# Shaping a minibinder for a Peptidase M60 domain-containing protein

A tryptophan sits on one of the target's helices, flanked by a phenylalanine and a histidine, offering a broad surface for a binder to lean on. The target is a Peptidase M60 domain-containing protein from an unclassified Proteiniphilum, and the binder is a helical minibinder of 77 residues.

Target sequence, possibly a single domain: MTLYSTTKLGNRSRLSEQGIYAKARETILDKGISYLYFPGQAVSTSQYGGGGNTDVFHRLVPFWQLHLYFTSQGYSDFYPDLMIAMRRQEPLGGGDRSKDYLNMLEFCRLACEVSRTDLTEFFERWGFFYVGEILVNDYGFYRYEVTREDVDSVKRAIAAMSLPKPKTDITLFED

Starting binder: DIEEELIEILVVQVLFLFYRSPSASEEPLKDRLDYLADKFVEFFADADDSPEDIEELREYVLEVADRRYERFREVPH

In silico complex, binder last:
């Protein structure tokens, strides 16, 4: 393995100079659409002819922002701890792919729990708490029907933990 | 190492959002990891990188992704 490629980036992700943050905010956050719908419902590029788009990196932005924020707070183990918490639970939805969104909502709850931070507004801004029908083409066609009850249940579980809010607006974090 | 961090978070994003089904087959995952590697190379390779350097970068991305995938496979389903 060569470390040669890692020195080419230096200390910068290149996301800002490639316009990735701005485009992700424009296409998801500013429009108030579901994170699950845009553009994260796409299947393999081989199926779509390699569209040449940067949707993988648009979808990365909220996850990268959490990384930047918690690292800035001295908490570098956020994702390792979150992955452990997820692995300790059985997946929700009983193997029904149309229910997989329940696991994405649980991700939001566990993110708050492991970080001891109320990320409700952050996830709301990025469209993780969208209520409605979401069409999915992901190695098959199916549909999420996200209910108000599903979302409110998760929001209440987060609120019950009585956690502090982030010190800053994480949706503005960029490197 | 910012490149490794980006790859790890890309893998986390893929694994958490798309492979929570107990019945998910391994073939779609392999396709997603190959796609991730191709997009990483497309995004980060320089114009004067040799084809050999580009292939080494792609192999590195896949190695990192495989390590993170194995952590996911430890979850009971």
């Amino acid at each position: 393995m060569t470390l040669y490629s890692t020195t080419k980036l230096g200390n910068r992700s290149r996301l800002s100079e490639q316009g990735i943050y701005a485009k992700a905010r424009e296409t998801i956050l500013d429009k108030g659409i579901s994170y699950l719908y845009f553009p994260g419902q796409a299947v393999s590029t081989s199926q779509y002819g390699g569209g040449g788009n940067t949707d993988v990196f648009h979808r990365l932005v909220p996850f990268w922002q959490l990384h930047l924020y918690f690292t800035s707070q001295g908490y570098s183990d956020f994702y390792p701890d979150l992955m452990i918490a997820m692995r300790r639970q059985e997946p929700l939805g009983g193997g029904d792919r149309s229910k997989d969104y329940l696991n994405m909502l649980e991700f939001c709850r566990l993110a708050c729990e492991v970080s001891r931070t109320d990320l409700t507004e952050f996830f709301e801004r990025w469209g993780f708490f969208y209520v409605g029908e979401i069409l999915v083409n992901d190695y098959g066609f199916y549909r999420y029907e996200v209910t108000r009850e599903d979302v409110d249940s998760v929001k209440r579980a987060i609120a019950a933990m009585s956690l502090p809010k982030p010190k800053t607006d994480i949706t503005l974090f960029e490197d | 190492d910012i490149e490794e961090e980006l790859i790890e978070i890309l893998v986390v994003q893929v694994l958490f959002l798309f492979y929570r089904s107990p019945s998910a087959s391994e073939e779609p995952l392999k396709d997603r990891l190959d796609y991730l590697a191709d997009k990483f190379v497309e995004f980060f390779a320089d114009a004067d990188d040799s084809p050999e350097d580009i292939e080494e970068l792609r192999e590195y991305v896949l190695e990192v992704a495989d390590r993170r995938y194995e952590r996911f496979r430890e979850v009971p389903h």

Nothing here is tested at the bench: structures and binding outcomes alike are computed. Each trial makes one swap in the template, the best design so far.

## R71→E

The binder's R71, in helix 3, only grazes target P80. Is it true that glutamate here loosens binding?

No, predicted binding is roughly equal. E71 forms a backbone hydrogen bond to target R87, but the template stays as it is.

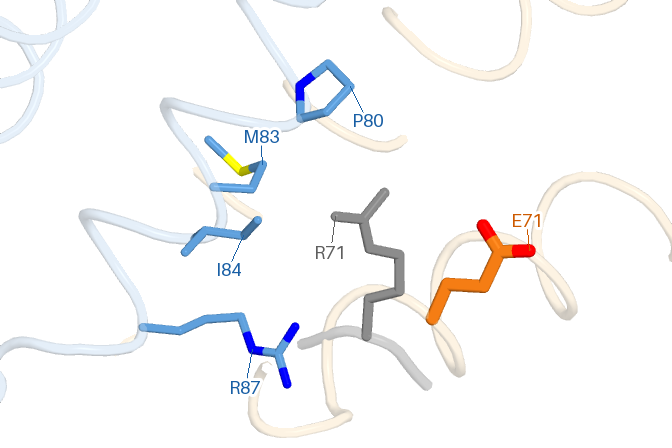
R71→E near target P80 and R87, with the old side chain gray, the new one orange and target residues blue. Only one of the repeated predictions is pictured each time, with dashes for its possible hydrogen bonds; the text follows the consensus of the predictions, so the two can differ.

## L10→M

In helix 1, binder L10 rests against target F57 and L60. Should methionine be considered a downgrade?

No, it is predicted to be a lateral move. M10 keeps the same partners, suggesting that either flexible hydrophobic side chain serves. Leucine stays.

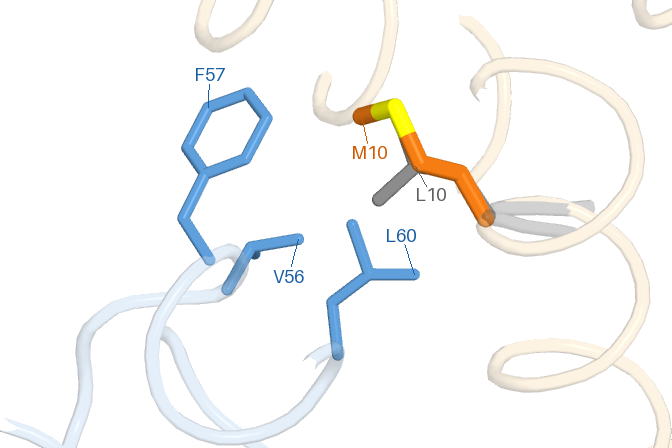
L10→M beside target F57 and L60.

## F16→P

Farther along helix 1, binder F16 touches target F107. Does proline improve binding, or is it a liability?

Neither, by prediction. P16 meets target M86 instead. Proline usually strains a helix, so the tie is surprising; perhaps the ring contributes little in this pose. Phenylalanine stays.

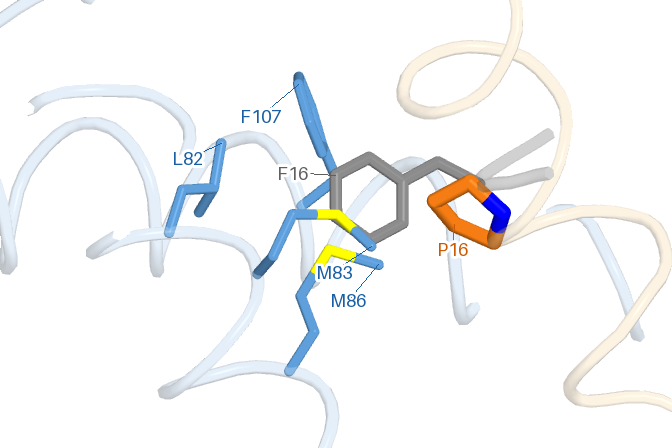
F16→P near target M86 and F107.

## E63→D

The binder's E63, in helix 3, lies against target M1. Can the shorter aspartate out-bind the template?

No, it ties in the model and is set aside. D63 has no lasting contact, so touching the target's chain end probably matters little.

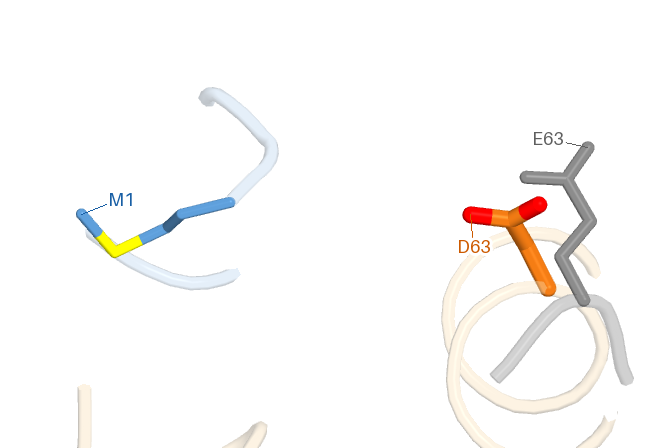
E63→D near target M1.

## R20→I

At the end of helix 1, binder R20 contacts target M86 and N103. What does isoleucine do to binding strength?

Predicted strength increases, and this becomes the template. I20 sits against target N103 and M104, while binder Y19 gains target N103 and F107. A compact, uncharged side chain may let this end of the helix settle closer.

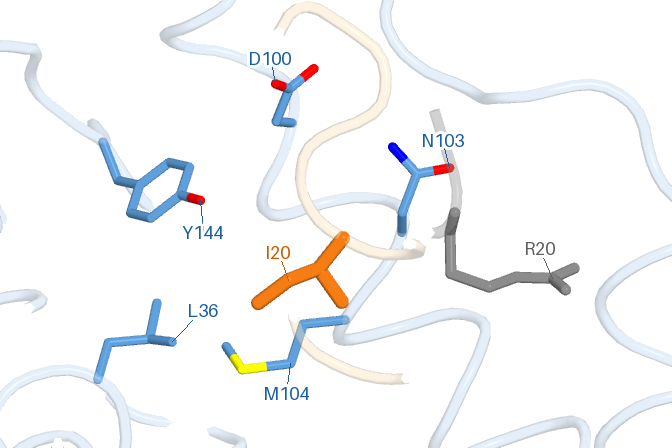
R20→I near target N103 and M104, with the old binder overlaid on the new pose.

## L6→Q

Binder L6, in helix 1, nestles against target S13 and W64, the tryptophan. Is it true that the glutamine variant binds less tightly?

No, computed binding is about equal. Q6 keeps both partners and hydrogen-bonds to the backbone of S13, which may offset the cost of burying a polar group. Leucine stays.

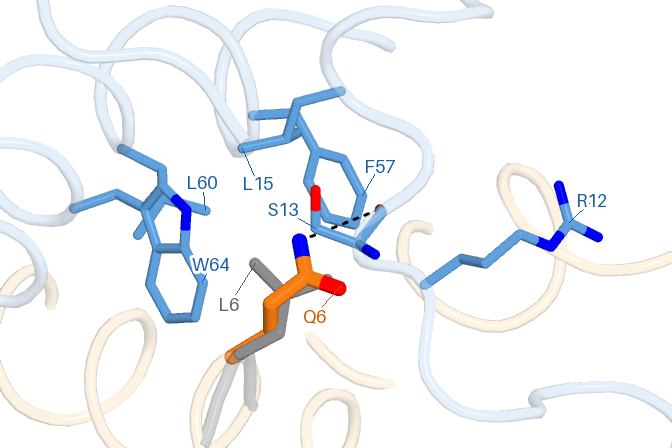
L6→Q beside target S13 and W64.

## F16→L

In the current template, binder F16 is surrounded by target Y35, F63, M104, F107 and F128. Would leucine count as a downgrade?

Yes, a predicted downgrade, so phenylalanine stays. L16 keeps F63 and F107 and reaches M83 and M86, but loses the rest. The ring probably fills this aromatic pocket better. Proline's tie comes from an earlier template in which F16 touches only F107, so the ring's value may depend on the pose.

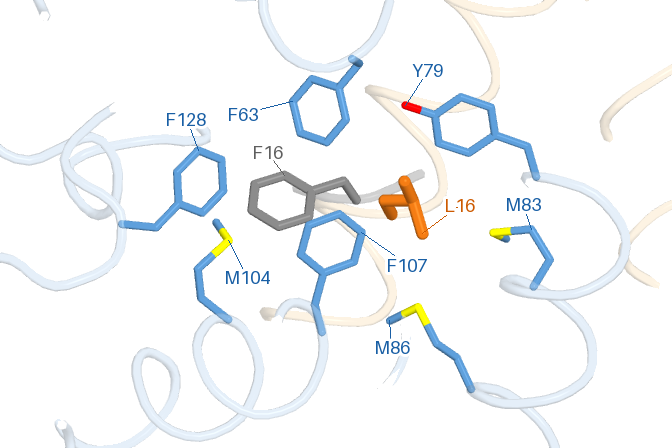
F16→L among target F63, M104, F107 and F128.

## R32→K

In helix 2, binder R32 forms a salt bridge with target D138. Does lysine help or hurt?

Neither; the predicted effect is neutral. K32 loses the bridge and merely brushes target S46, suggesting the pairing is dispensable. Arginine stays.

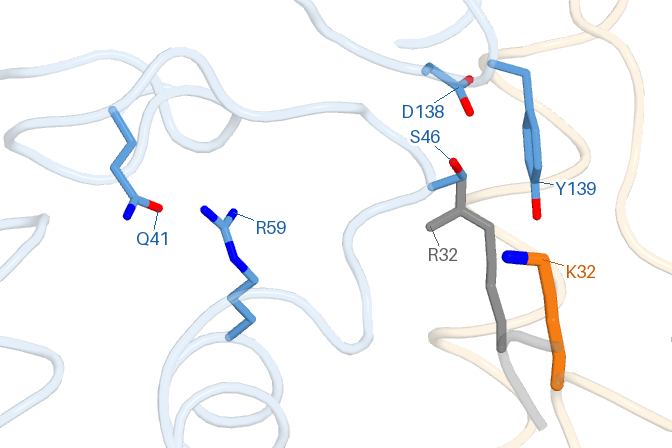
R32→K near target S46 and D138.

## F43→K

Binder F43, in helix 2, lies against target R14, L15, Q18, I20 and F57. Can a lysine variant out-bind the template?

Yes, the model says it can, and it becomes the template. K43 hydrogen-bonds to Q18 and still touches F57, while binder E3 gains hydrogen bonds to the target backbone at K8 and L9. This partly polar patch may suit a hydrocarbon stem with a charged tip better than a ring.

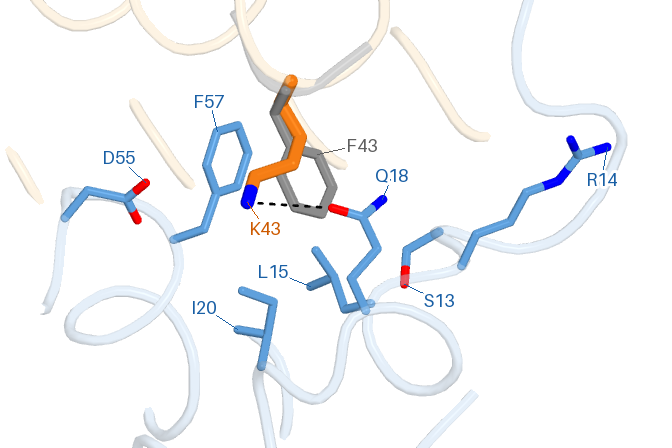
F43→K near target Q18, D55 and F57.

## V75→L

In the binder's tail, V75 touches target I84 and R87. How does leucine affect binding strength?

Computed strength rises, and the swap is carried forward. L75 keeps I84, reaches target P80 and makes a backbone hydrogen bond to R87. Its extra length probably covers this hydrophobic patch better.

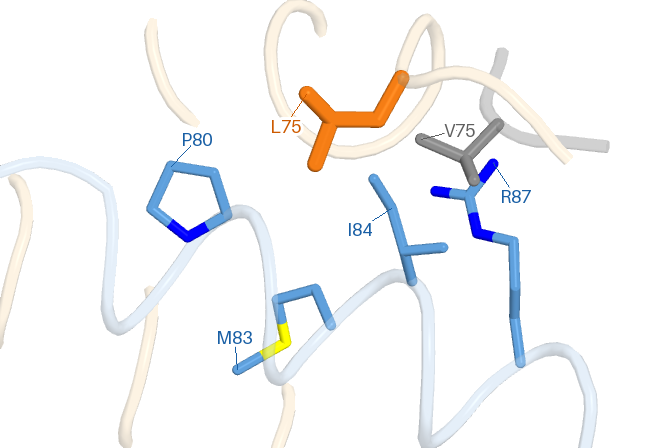
V75→L beside target P80, I84 and R87.

## K39→Q

Binder K39, in helix 2, leans on target V56. Is it true that glutamine weakens the hold?

No, it is predicted to bind more tightly, and it joins the template. Q39 only skims target V56 and F57, so the contacts do not explain the gain.

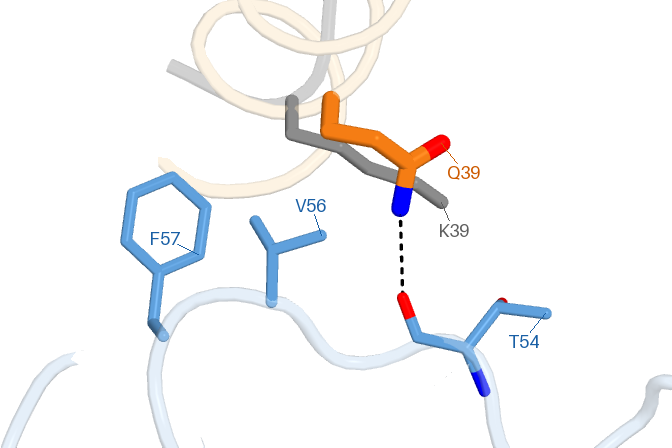
K39→Q near target V56 and F57.

## F40→L

Next door, binder F40 contacts target R14 and F57. Should leucine be considered a downgrade?

Yes, and the predicted loss is large. L40 keeps F57 but loses R14. A flat ring can lie against both an arginine and another ring, which leucine probably cannot match. Phenylalanine stays.

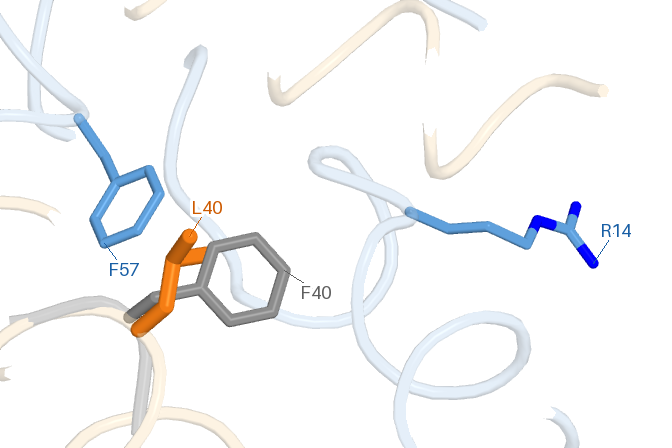
F40→L beside target R14 and F57.

## D31→E

The binder's D31, in helix 2, makes glancing contact with target Y139. Is glutamate an improvement or a liability?

Neither, in the model. E31 finds no consistent partner, as might be expected at the fringe of an interface. Aspartate stays.

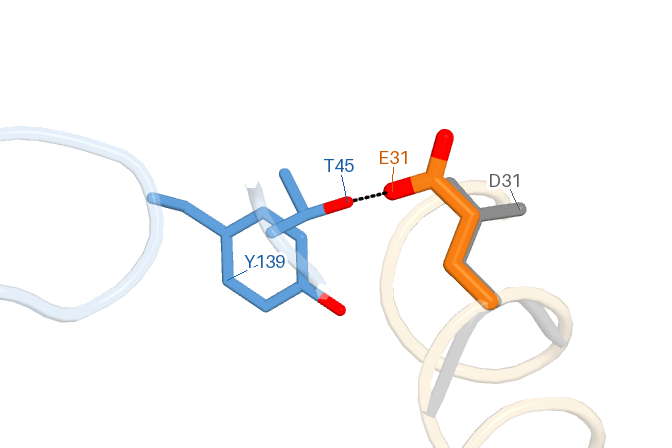
D31→E near target Y139.

## I2→V

At the start of helix 1, binder I2 touches target N11, R12, S13 and W64. Can valine out-bind it?

No, the prediction is a tie. V2 trades R12 for target T6 and keeps the others, so a smaller branched side chain appears sufficient. Isoleucine stays.

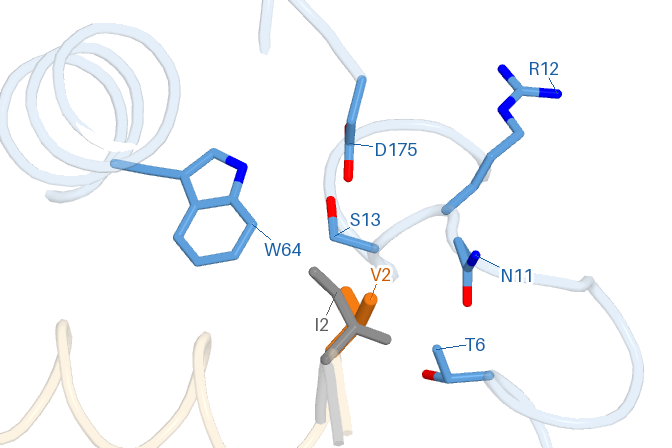
I2→V near target N11, S13 and W64.

## S21→N

In the loop after helix 1, binder S21 hydrogen-bonds to target R97 and D100. What impact does asparagine have?

Predicted binding is essentially unaffected. N21 gives up those bonds and rests on target Y142; either the bonds add little or the new contact compensates. Serine stays.

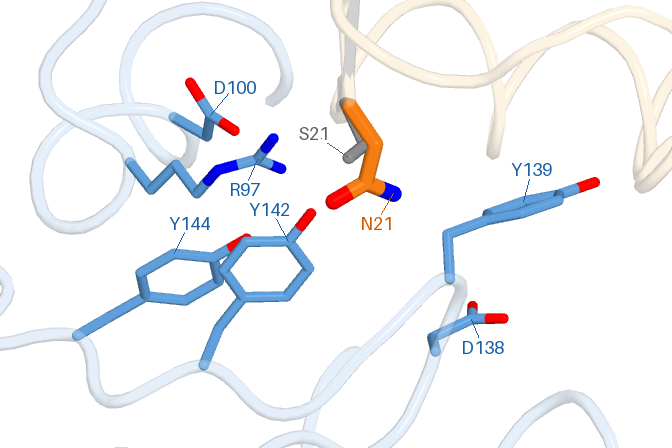
S21→N near target R97, D100 and Y142.

## L57→E

Binder L57, in helix 3, just reaches target R14. Is it true that glutamate makes binding less tight?

No, modelled binding is roughly equal. E57 only grazes target L3 and forms no salt bridge with R14, so its charge seems to go unused. Leucine stays.

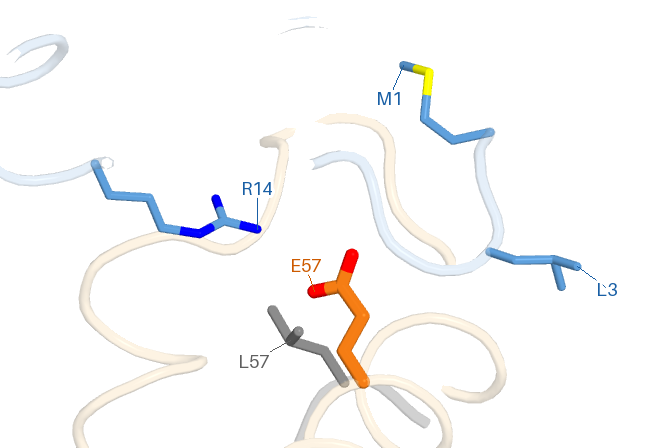
L57→E near target L3 and R14.

## What this target wants

The best design carries R20→I, F43→K, V75→L and K39→Q. It is predicted to bind far better than the starting binder, with a confidently modelled interface.

Final binder: DIEEELIEILVVQVLFLFYISPSASEEPLKDRLDYLADQFVEKFADADDSPEDIEELREYVLEVADRRYERFRELPH

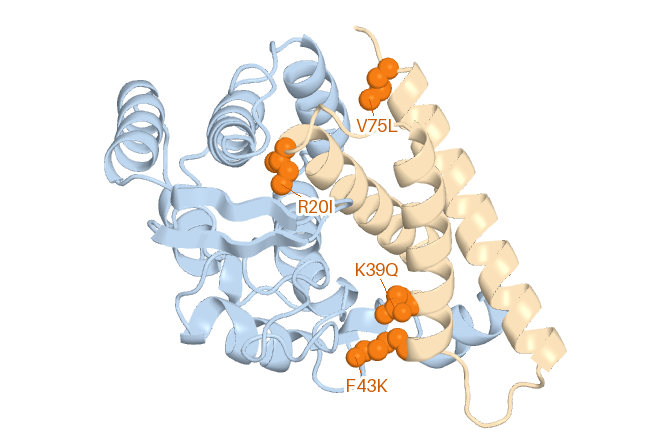
The final complex, with the target pale blue, the binder pale orange and side chains that differ from the start shown as orange spheres.

The predictions favor a largely hydrophobic face on helix 1, with binder I2, L6, I9, L10 and V12 covering the target's surface around F57, L60, F63, W64 and Y79. Modest substitutions are tolerated at 2, 6 and 10.

In the improved pose, they favor aromatic rings at binder 16, in the pocket around target F107, and at binder 40, against target R14 and F57. Leucine is to be avoided at both, especially at 40.

They also favor isoleucine over arginine at binder 20, beside target N103 and M104, and leucine over valine at binder 75, against target P80 and I84. Polar side chains do better at binder 39 and 43: glutamine at 39, for unclear reasons, and lysine at 43, which forms a salt bridge with target D55 in the final model. The swaps tried at binder 21, 31, 32, 57, 63 and 71 bring no predicted benefit, even where they add a hydrogen bond.